Scientist: The target is a DinB family protein from Peribacillus: MAELKEILLNELEVCQSKIEMFSGMNNSLKGLNAIQASWRDGGGENSIWDIVNHLIFWNERFLHQFMGLPVSKESFSNDSTFFKEKNPALLNEEQWEAAVARLNSVFNEWKEAIHECDEEMLLTPPSPERPWWKTVSSMNLHTAHHIGQIIFIRKRQGSWEPVKWD

The starting design is a 65-residue minibinder: SFDDLDAEELLALAKENFESGDEDAALAAFNHFDYHILANGLSTDEQADEFVDLYNEAVERRRKR

This is the structural model for those sequences.
Amino acid sequence: MAELKEILLNELEVCQSKIEMFSGMNNSLKGLNAIQASWRDGGGENSIWDIVNHLIFWNERFLHQFMGLPVSKESFSNDSTFFKEKNPALLNEEQWEAAVARLNSVFNEWKEAIHECDEEMLLTPPSPERPWWKTVSSMNLHTAHHIGQIIFIRKRQGSWEPVKWD
Amino acid sequence: SFDDLDAEELLALAKENFESGDEDAALAAFNHFDYHILANGLSTDEQADEFVDLYNEAVERRRKR
Repeated sequence: MAELKEILLNELEVCQSKIEMFSGMNNSLKGLNAIQASWRDGGGENSIWDIVNHLIFWNERFLHQFMGLPVSKESFSNDSTFFKEKNPALLNEEQWEAAVARLNSVFNEWKEAIHECDEEMLLTPPSPERPWWKTVSSMNLHTAHHIGQIIFIRKRQGSWEPVKWD
Repeated sequence: SFDDLDAEELLALAKENFESGDEDAALAAFNHFDYHILANGLSTDEQADEFVDLYNEAVERRRKR
């Protein structure tokens, strides 16, 4: 159905770039520098950058499955899918900008994949109980969940800049 | 359905399906593993690594058909 693609594409756009019921990812990350992005509120907590790495991992991993491509050998438990960088030299502005760019690239590839796919790809595979539309929709909800965490972290560190309305 | 299987059981089923030539069933098991088990921290690193190896081999075998 054309409506199913429209729903999934709308979810992707809301999560990536729109400001509707909540700020999408691009607005939620706007104005952050590497110091703010790598900040952690204590031991065991995730930084915004950890969350971005986590979203890249899951969105890309499902994208490769959707496209029938191999997945990376970096399979970990969900706690290890945050890829918490331990080398301070790699927590610089260039690397932060590259992480944001990579996340946007994965979102763009997903939108293209949904736009171009056969509708039946969304309705039946990989199994009747869990067709691709369910995984894609769950993935988009997972992104929205983490946007909420990002905004919460920014509020805690004092870096949240709400949308200005004229 | 896959919902009642733990990581060990699901991996065993995926291996059986792969070895019998049912790549599609093996790929479906991997999707469920990722979505339900790996994402929720319900597997060992060894189980996750084995599943990735199985998945990648199944993808390659299916592509060659």

Where do they meet?

Colleague: Binder helices 2 and 3 lie across the target's helical residues W58, R61, F62 and Q65, its loop from L69 to S77, and another loop bearing P126 and R130. The structures, like every verdict on whether binding rises, falls or holds, are computed rather than measured. Each round modifies the best design so far, the template.

Scientist: What does E8S/L38F/D49E do?

Colleague: It is predicted to be beneficial and becomes the template. In helix 2, F38 keeps leucine's contacts with target W58, F76 and S77 and adds F57 and T81, plausibly because a ring suits this aromatic patch. In helix 3, position 49 trades a salt bridge with target K73 for contact with F76. Position 8, in helix 1, has no steady contact either way. No single substitution can take the credit.

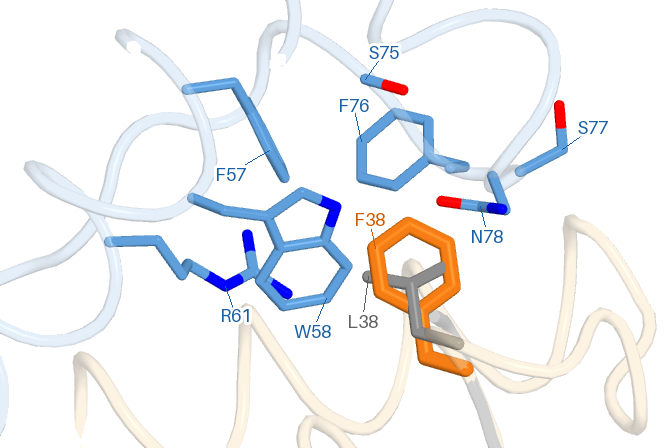
L38F near target F57, W58 and F76, with the old side chain gray, the new one orange and target residues blue. In every panel, a dashed line is a polar contact in that particular model; the text goes by what most predictions agree on, which may be fewer bonds.

Scientist: Next is R62H, in helix 3.

Colleague: That is expected to be a weaker binder. Neither residue holds a steady contact with the target, so the contacts leave this unexplained.

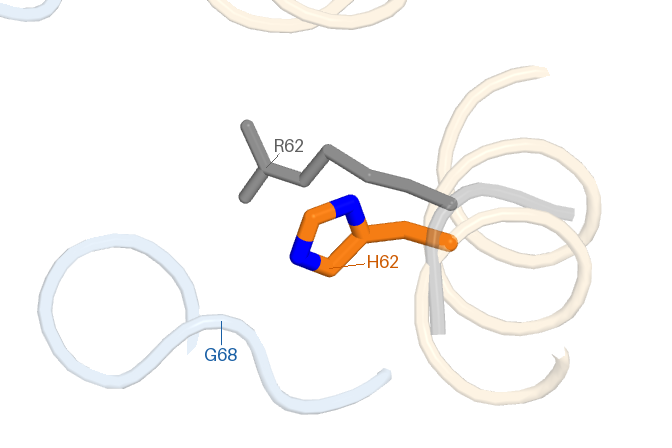
R62H beside target G68.

Scientist: And Y35I, in helix 2?

Colleague: By the model, it is more likely to bind, so I35 is carried forward. Tyrosine touches target F62, R130, T135 and S138, hydrogen-bonding to the last. Isoleucine keeps only F62 and R130. I infer that a compact hydrophobic group fits better here and that the hydrogen bond is dispensable.

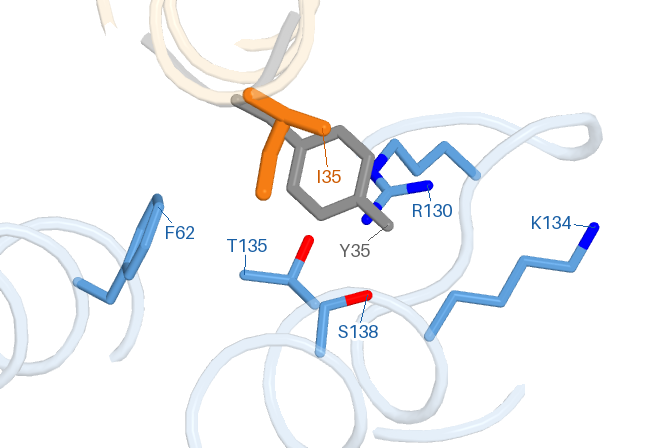
Y35I with target F62, R130, T135 and S138.

Scientist: What about I37V/A48S/V52A?

Colleague: The combination is predicted to be deleterious. In helix 3, V52 rests against target V71 and F76, whereas alanine only grazes its neighbors. S48 adds a hydrogen bond to the backbone of target F76, and position 37 in helix 2 stays without steady contact. Binder F30 also loses target R61, while F38 gains it. Looser packing at 52 is a plausible cause.

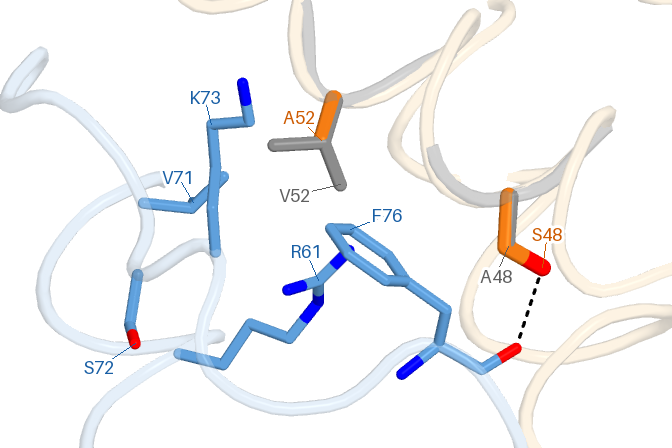
V52A and A48S near target V71, K73 and F76.

Scientist: Suppose A48S is made alone.

Colleague: It is predicted to be neutral, and the template stays. Serine keeps alanine's contact with target F76 and again bonds to its backbone. Perhaps that bond merely replaces one with water.

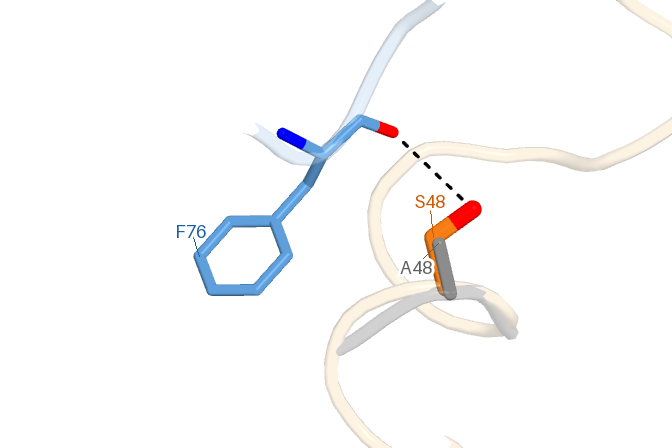
A48S beside target F76.

Scientist: How does N31I/I37V/V52A fare?

Colleague: It is expected to be a much weaker binder. In helix 2, N31 hydrogen-bonds to target Q65 and T135; isoleucine touches Q65, P126 and W132, but its side chain cannot make those bonds. V37 now reaches target W58 and F76, while A52 exchanges V71 and F76 for K73. Binder F30 loses target R61, Q65 and V71, suggesting a shifted pose.

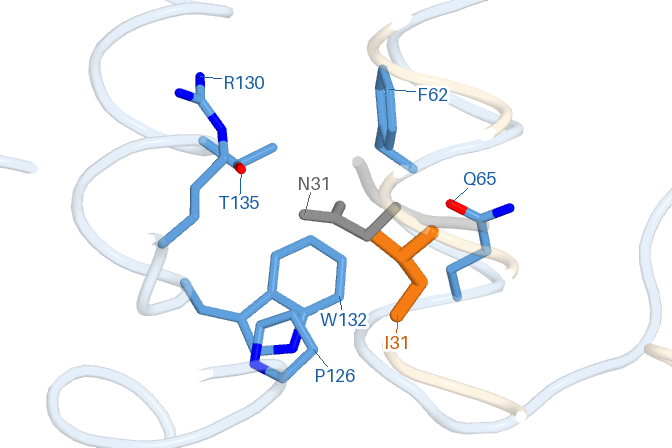
N31I among target Q65, P126, W132 and T135.

Scientist: Then S20A, in helix 1?

Colleague: Predicted binding is essentially unchanged, so the template keeps serine. Neither small side chain engages the target.

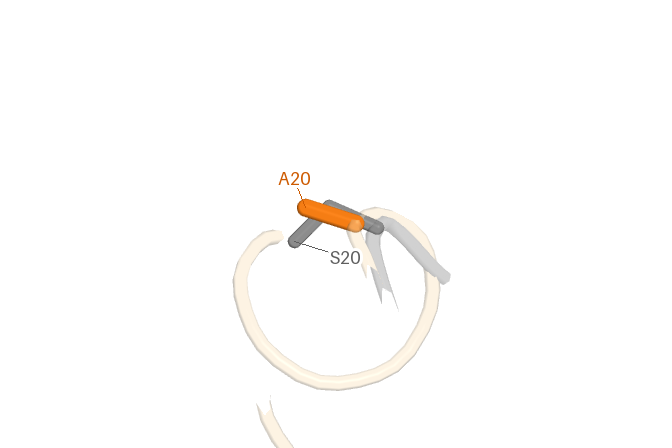
S20A, with no target residue close enough to draw.

Scientist: Take A48S/E60P/R62N.

Colleague: The model makes this less likely to bind. S48 bonds to target F76 as it does alone, so suspicion falls on the other substitutions. Position 60 has no steady contact, but proline may disrupt helix 3. N62 gives up arginine's faint touch on target G68, and binder N31 loses its hydrogen bond to target Q65.

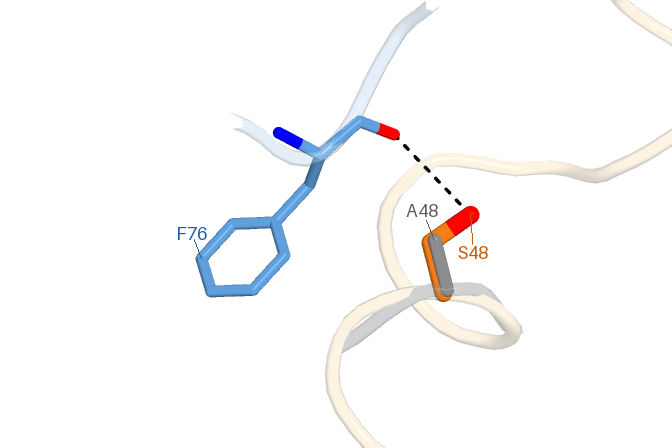
A48S next to target F76.

Scientist: What happens with F2W?

Colleague: The prediction is neutral, and F2 stays. In the binder's N-terminal loop, neither ring finds a lasting partner on the target.

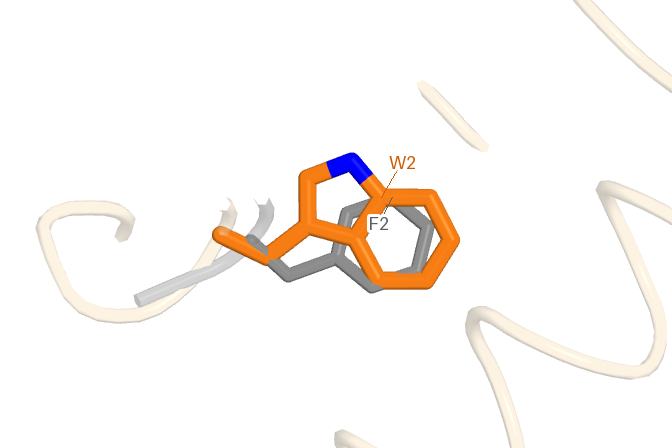
F2W, with no target residue within drawing range.

Scientist: And V52A by itself?

Colleague: It is predicted to be strongly deleterious. Alanine leaves target V71 and F76 for K73, and binder F30 again loses target R61, Q65 and V71. New contacts between the binder's N-terminus and target S127 and E129 do not compensate. Valine's branched side chain seems to seat the binder against the hydrophobic loop. This could account for both earlier losses involving V52A, though not for why one is milder.

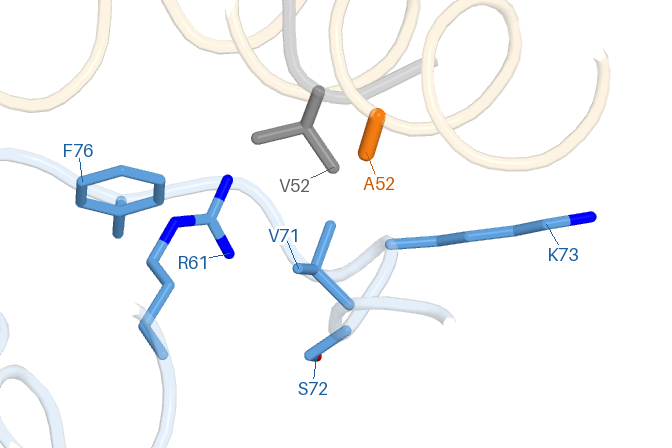
V52A facing target V71, K73 and F76.

Scientist: What of S1D/F38Y/A39F?

Colleague: A weaker binder is expected. Y38 retains target F57, W58 and F76 but swaps S77 for R61. F39, in helix 2, keeps target W58 and reaches H142, but loses alanine's backbone hydrogen bond to N78. Position 1 makes no steady contact. The added hydroxyl or the added bulk may be responsible.

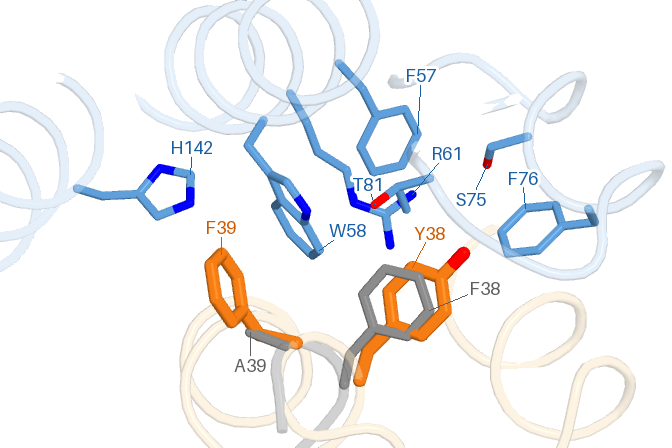
F38Y and A39F near target F57, W58, F76 and H142.

Scientist: Consider N31Q/Y55E/N56V.

Colleague: That is far less likely to bind, by the model. Q31 drops the hydrogen bonds to target Q65 and T135 and touches R130 instead. In helix 3, Y55 lies against target Q65, P70 and V71 and bonds to the L69 backbone; glutamate instead pairs with R61 and Q65. V56 loses asparagine's bond to the target V71 backbone, and binder F30 loses its contacts. The new salt bridge apparently cannot offset all this.

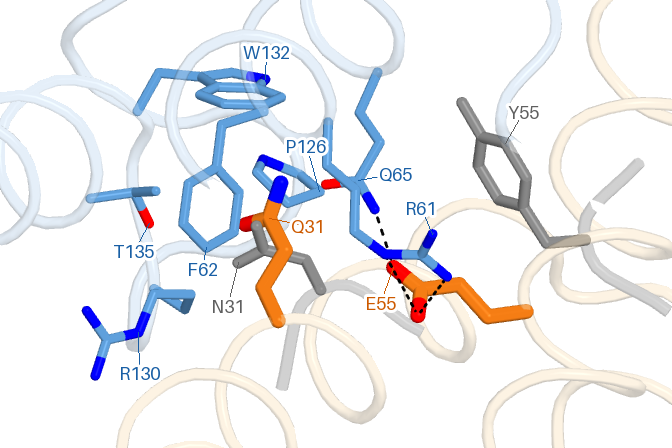
N31Q and Y55E with target R61, Q65, R130 and T135.

Scientist: How about D34P/D53N/E60M?

Colleague: The predicted effect is severely deleterious. D34 sits against target W58 and F62, with a salt bridge to R61 and a hydrogen bond to Q65. Proline makes only glancing contact and probably distorts helix 2. In helix 3, N53 reduces a salt bridge with target K73 to a hydrogen bond, while M60 gains P70. I suspect proline most, though it is not isolated.

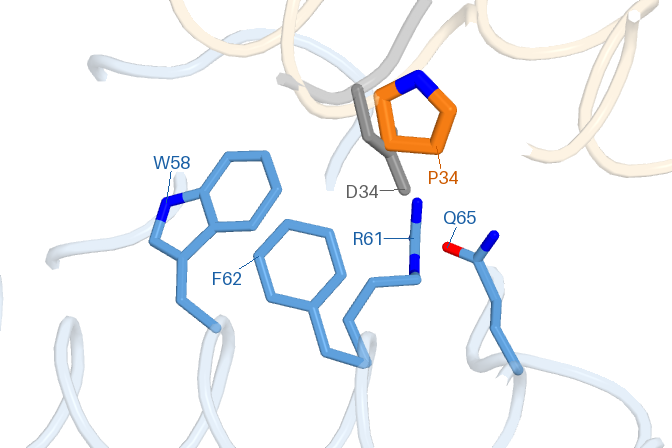
D34P amid target W58, R61, F62 and Q65.

Scientist: And F38Y/D45R/A48M?

Colleague: This is expected to bind more weakly. Y38 keeps target F57 and W58 and reaches T81, but loses F76 and S77. From helix 3, R45 and M48 still touch target F76, with arginine adding a bond to its backbone and contact with S77. Larger residues may crowd this spot. Tyrosine is shared with another weaker variant, but always comes with other changes.

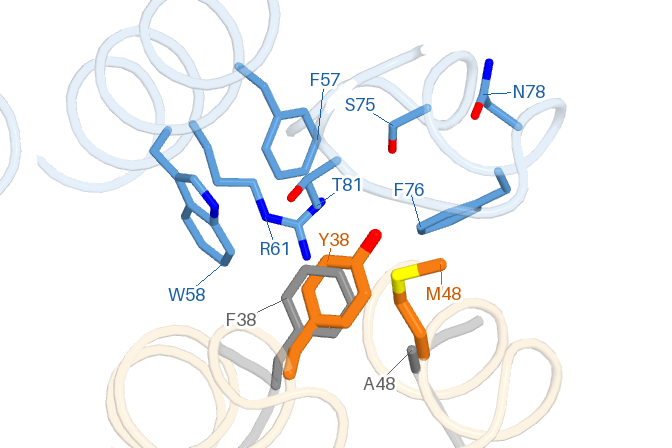
F38Y and A48M around target F57, W58 and F76.

Scientist: What does D3N/I35L/A48L give?

Colleague: A much weaker binder, according to the prediction. N3, in the N-terminal loop, gains hydrogen bonds to target E129. L35 keeps target F62 and R130, and L48 keeps F76, but binder F38 loses target F76 and S77. Extra bulk at 48 may displace F38, although a different fit at 35 could also matter.

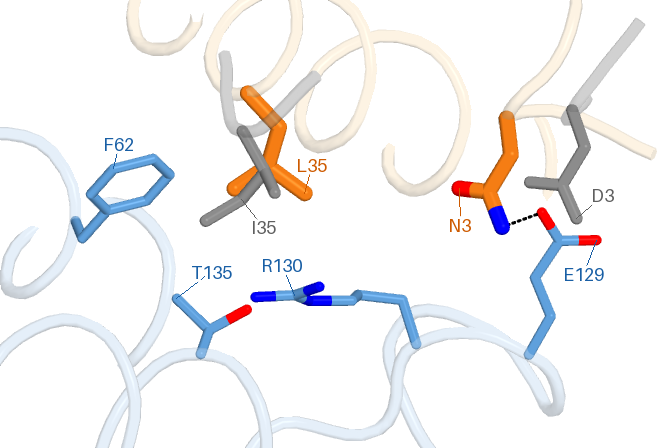
I35L and D3N with target F62, E129 and R130.

Scientist: Now D45N/V52Y/R62Q.

Colleague: The model rates it far less likely to bind. Y52 hydrogen-bonds to target R61 and touches K73 and F76, but gives up V71. N45 only brushes target F76, and Q62 loses the faint G68 contact. Binder F38 also comes away from target F57 and F76, so tyrosine may be too large for valine's space.

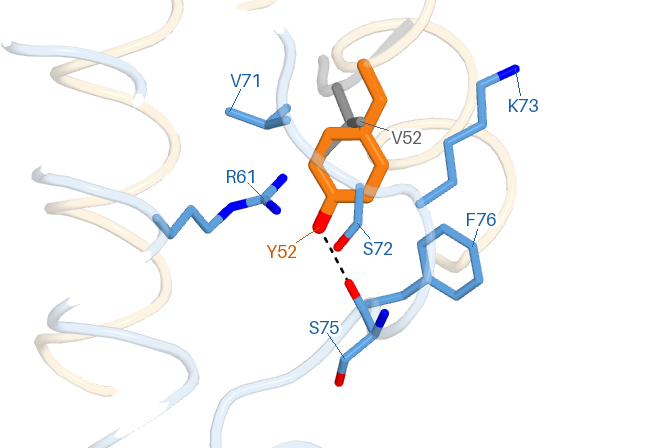
V52Y among target R61, V71, K73 and F76.

Scientist: Does N40G, in helix 2, matter?

Colleague: It is predicted to be deleterious. Neither residue steadily touches the target, yet binder F38 loses target F57 and F76, and binder F30 loses target R61. Flexible glycine may loosen the helix that presents them.

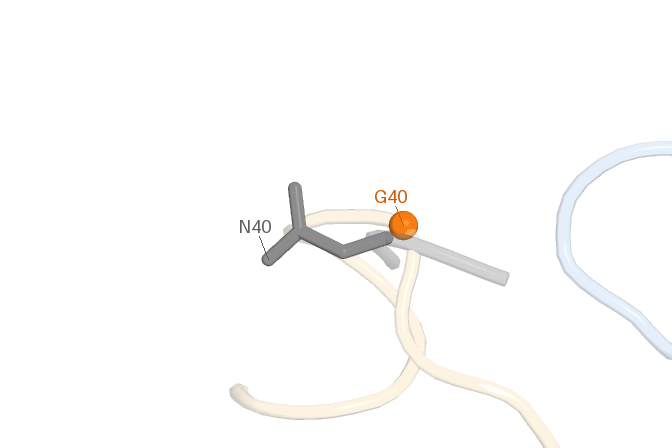
N40G, with no target residue near enough to show.

Scientist: And D34S/V52Y/Y55L?

Colleague: Expect a far weaker binder, the model says. S34 loses the salt bridge to target R61 and the bond to Q65. L55 keeps target Q65 and V71, but loses P70 and the L69 backbone bond. Y52 bonds to target R61 and the S75 backbone while again leaving V71. Any of these could contribute.

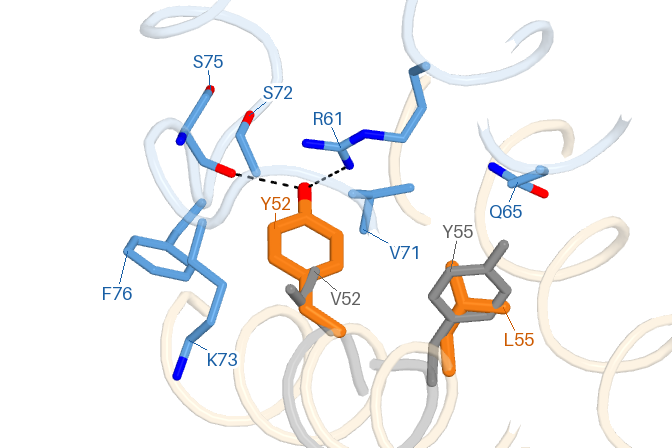
V52Y and Y55L near target R61, Q65, V71 and F76.

Scientist: Which design comes out best?

Colleague: The one carrying E8S/Y35I/L38F/D49E, predicted to bind better than the start, with a confidently modelled interface: SFDDLDASELLALAKENFESGDEDAALAAFNHFDIHIFANGLSTDEQAEEFVDLYNEAVERRRKR

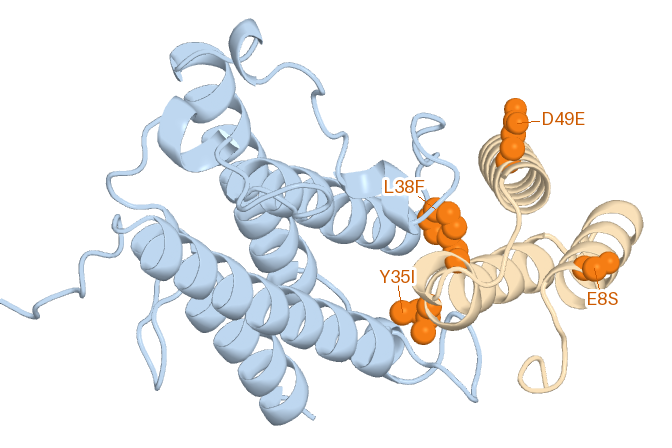
The final complex, with the target pale blue, the binder pale orange and side chains that differ from the start as orange spheres.

Scientist: So what does this target want from a binder?

Colleague: The predictions favor well-fitted hydrophobic side chains. Single substitutions support valine at 52, against target V71 and F76, and isoleucine over tyrosine at 35, against target F62 and R130. Combinations suggest phenylalanine at 38 for the target's aromatic patch, with small residues at 39 and 48.

They also favor keeping the binder's polar partners, though these change only in groups: D34 for target R61 and Q65, N31 for Q65 and T135, D53 for K73, and Y55 and N56 for the loop backbone. Binder F30's contacts erode in many weaker variants, so they look worth preserving.

The predictions disfavor shrinking and probably enlarging V52, crowding target F76, replacing binder R62, and putting proline or glycine into the binding helices. An extra hydrogen bond alone brings no expected gain at 48; fit appears to matter more.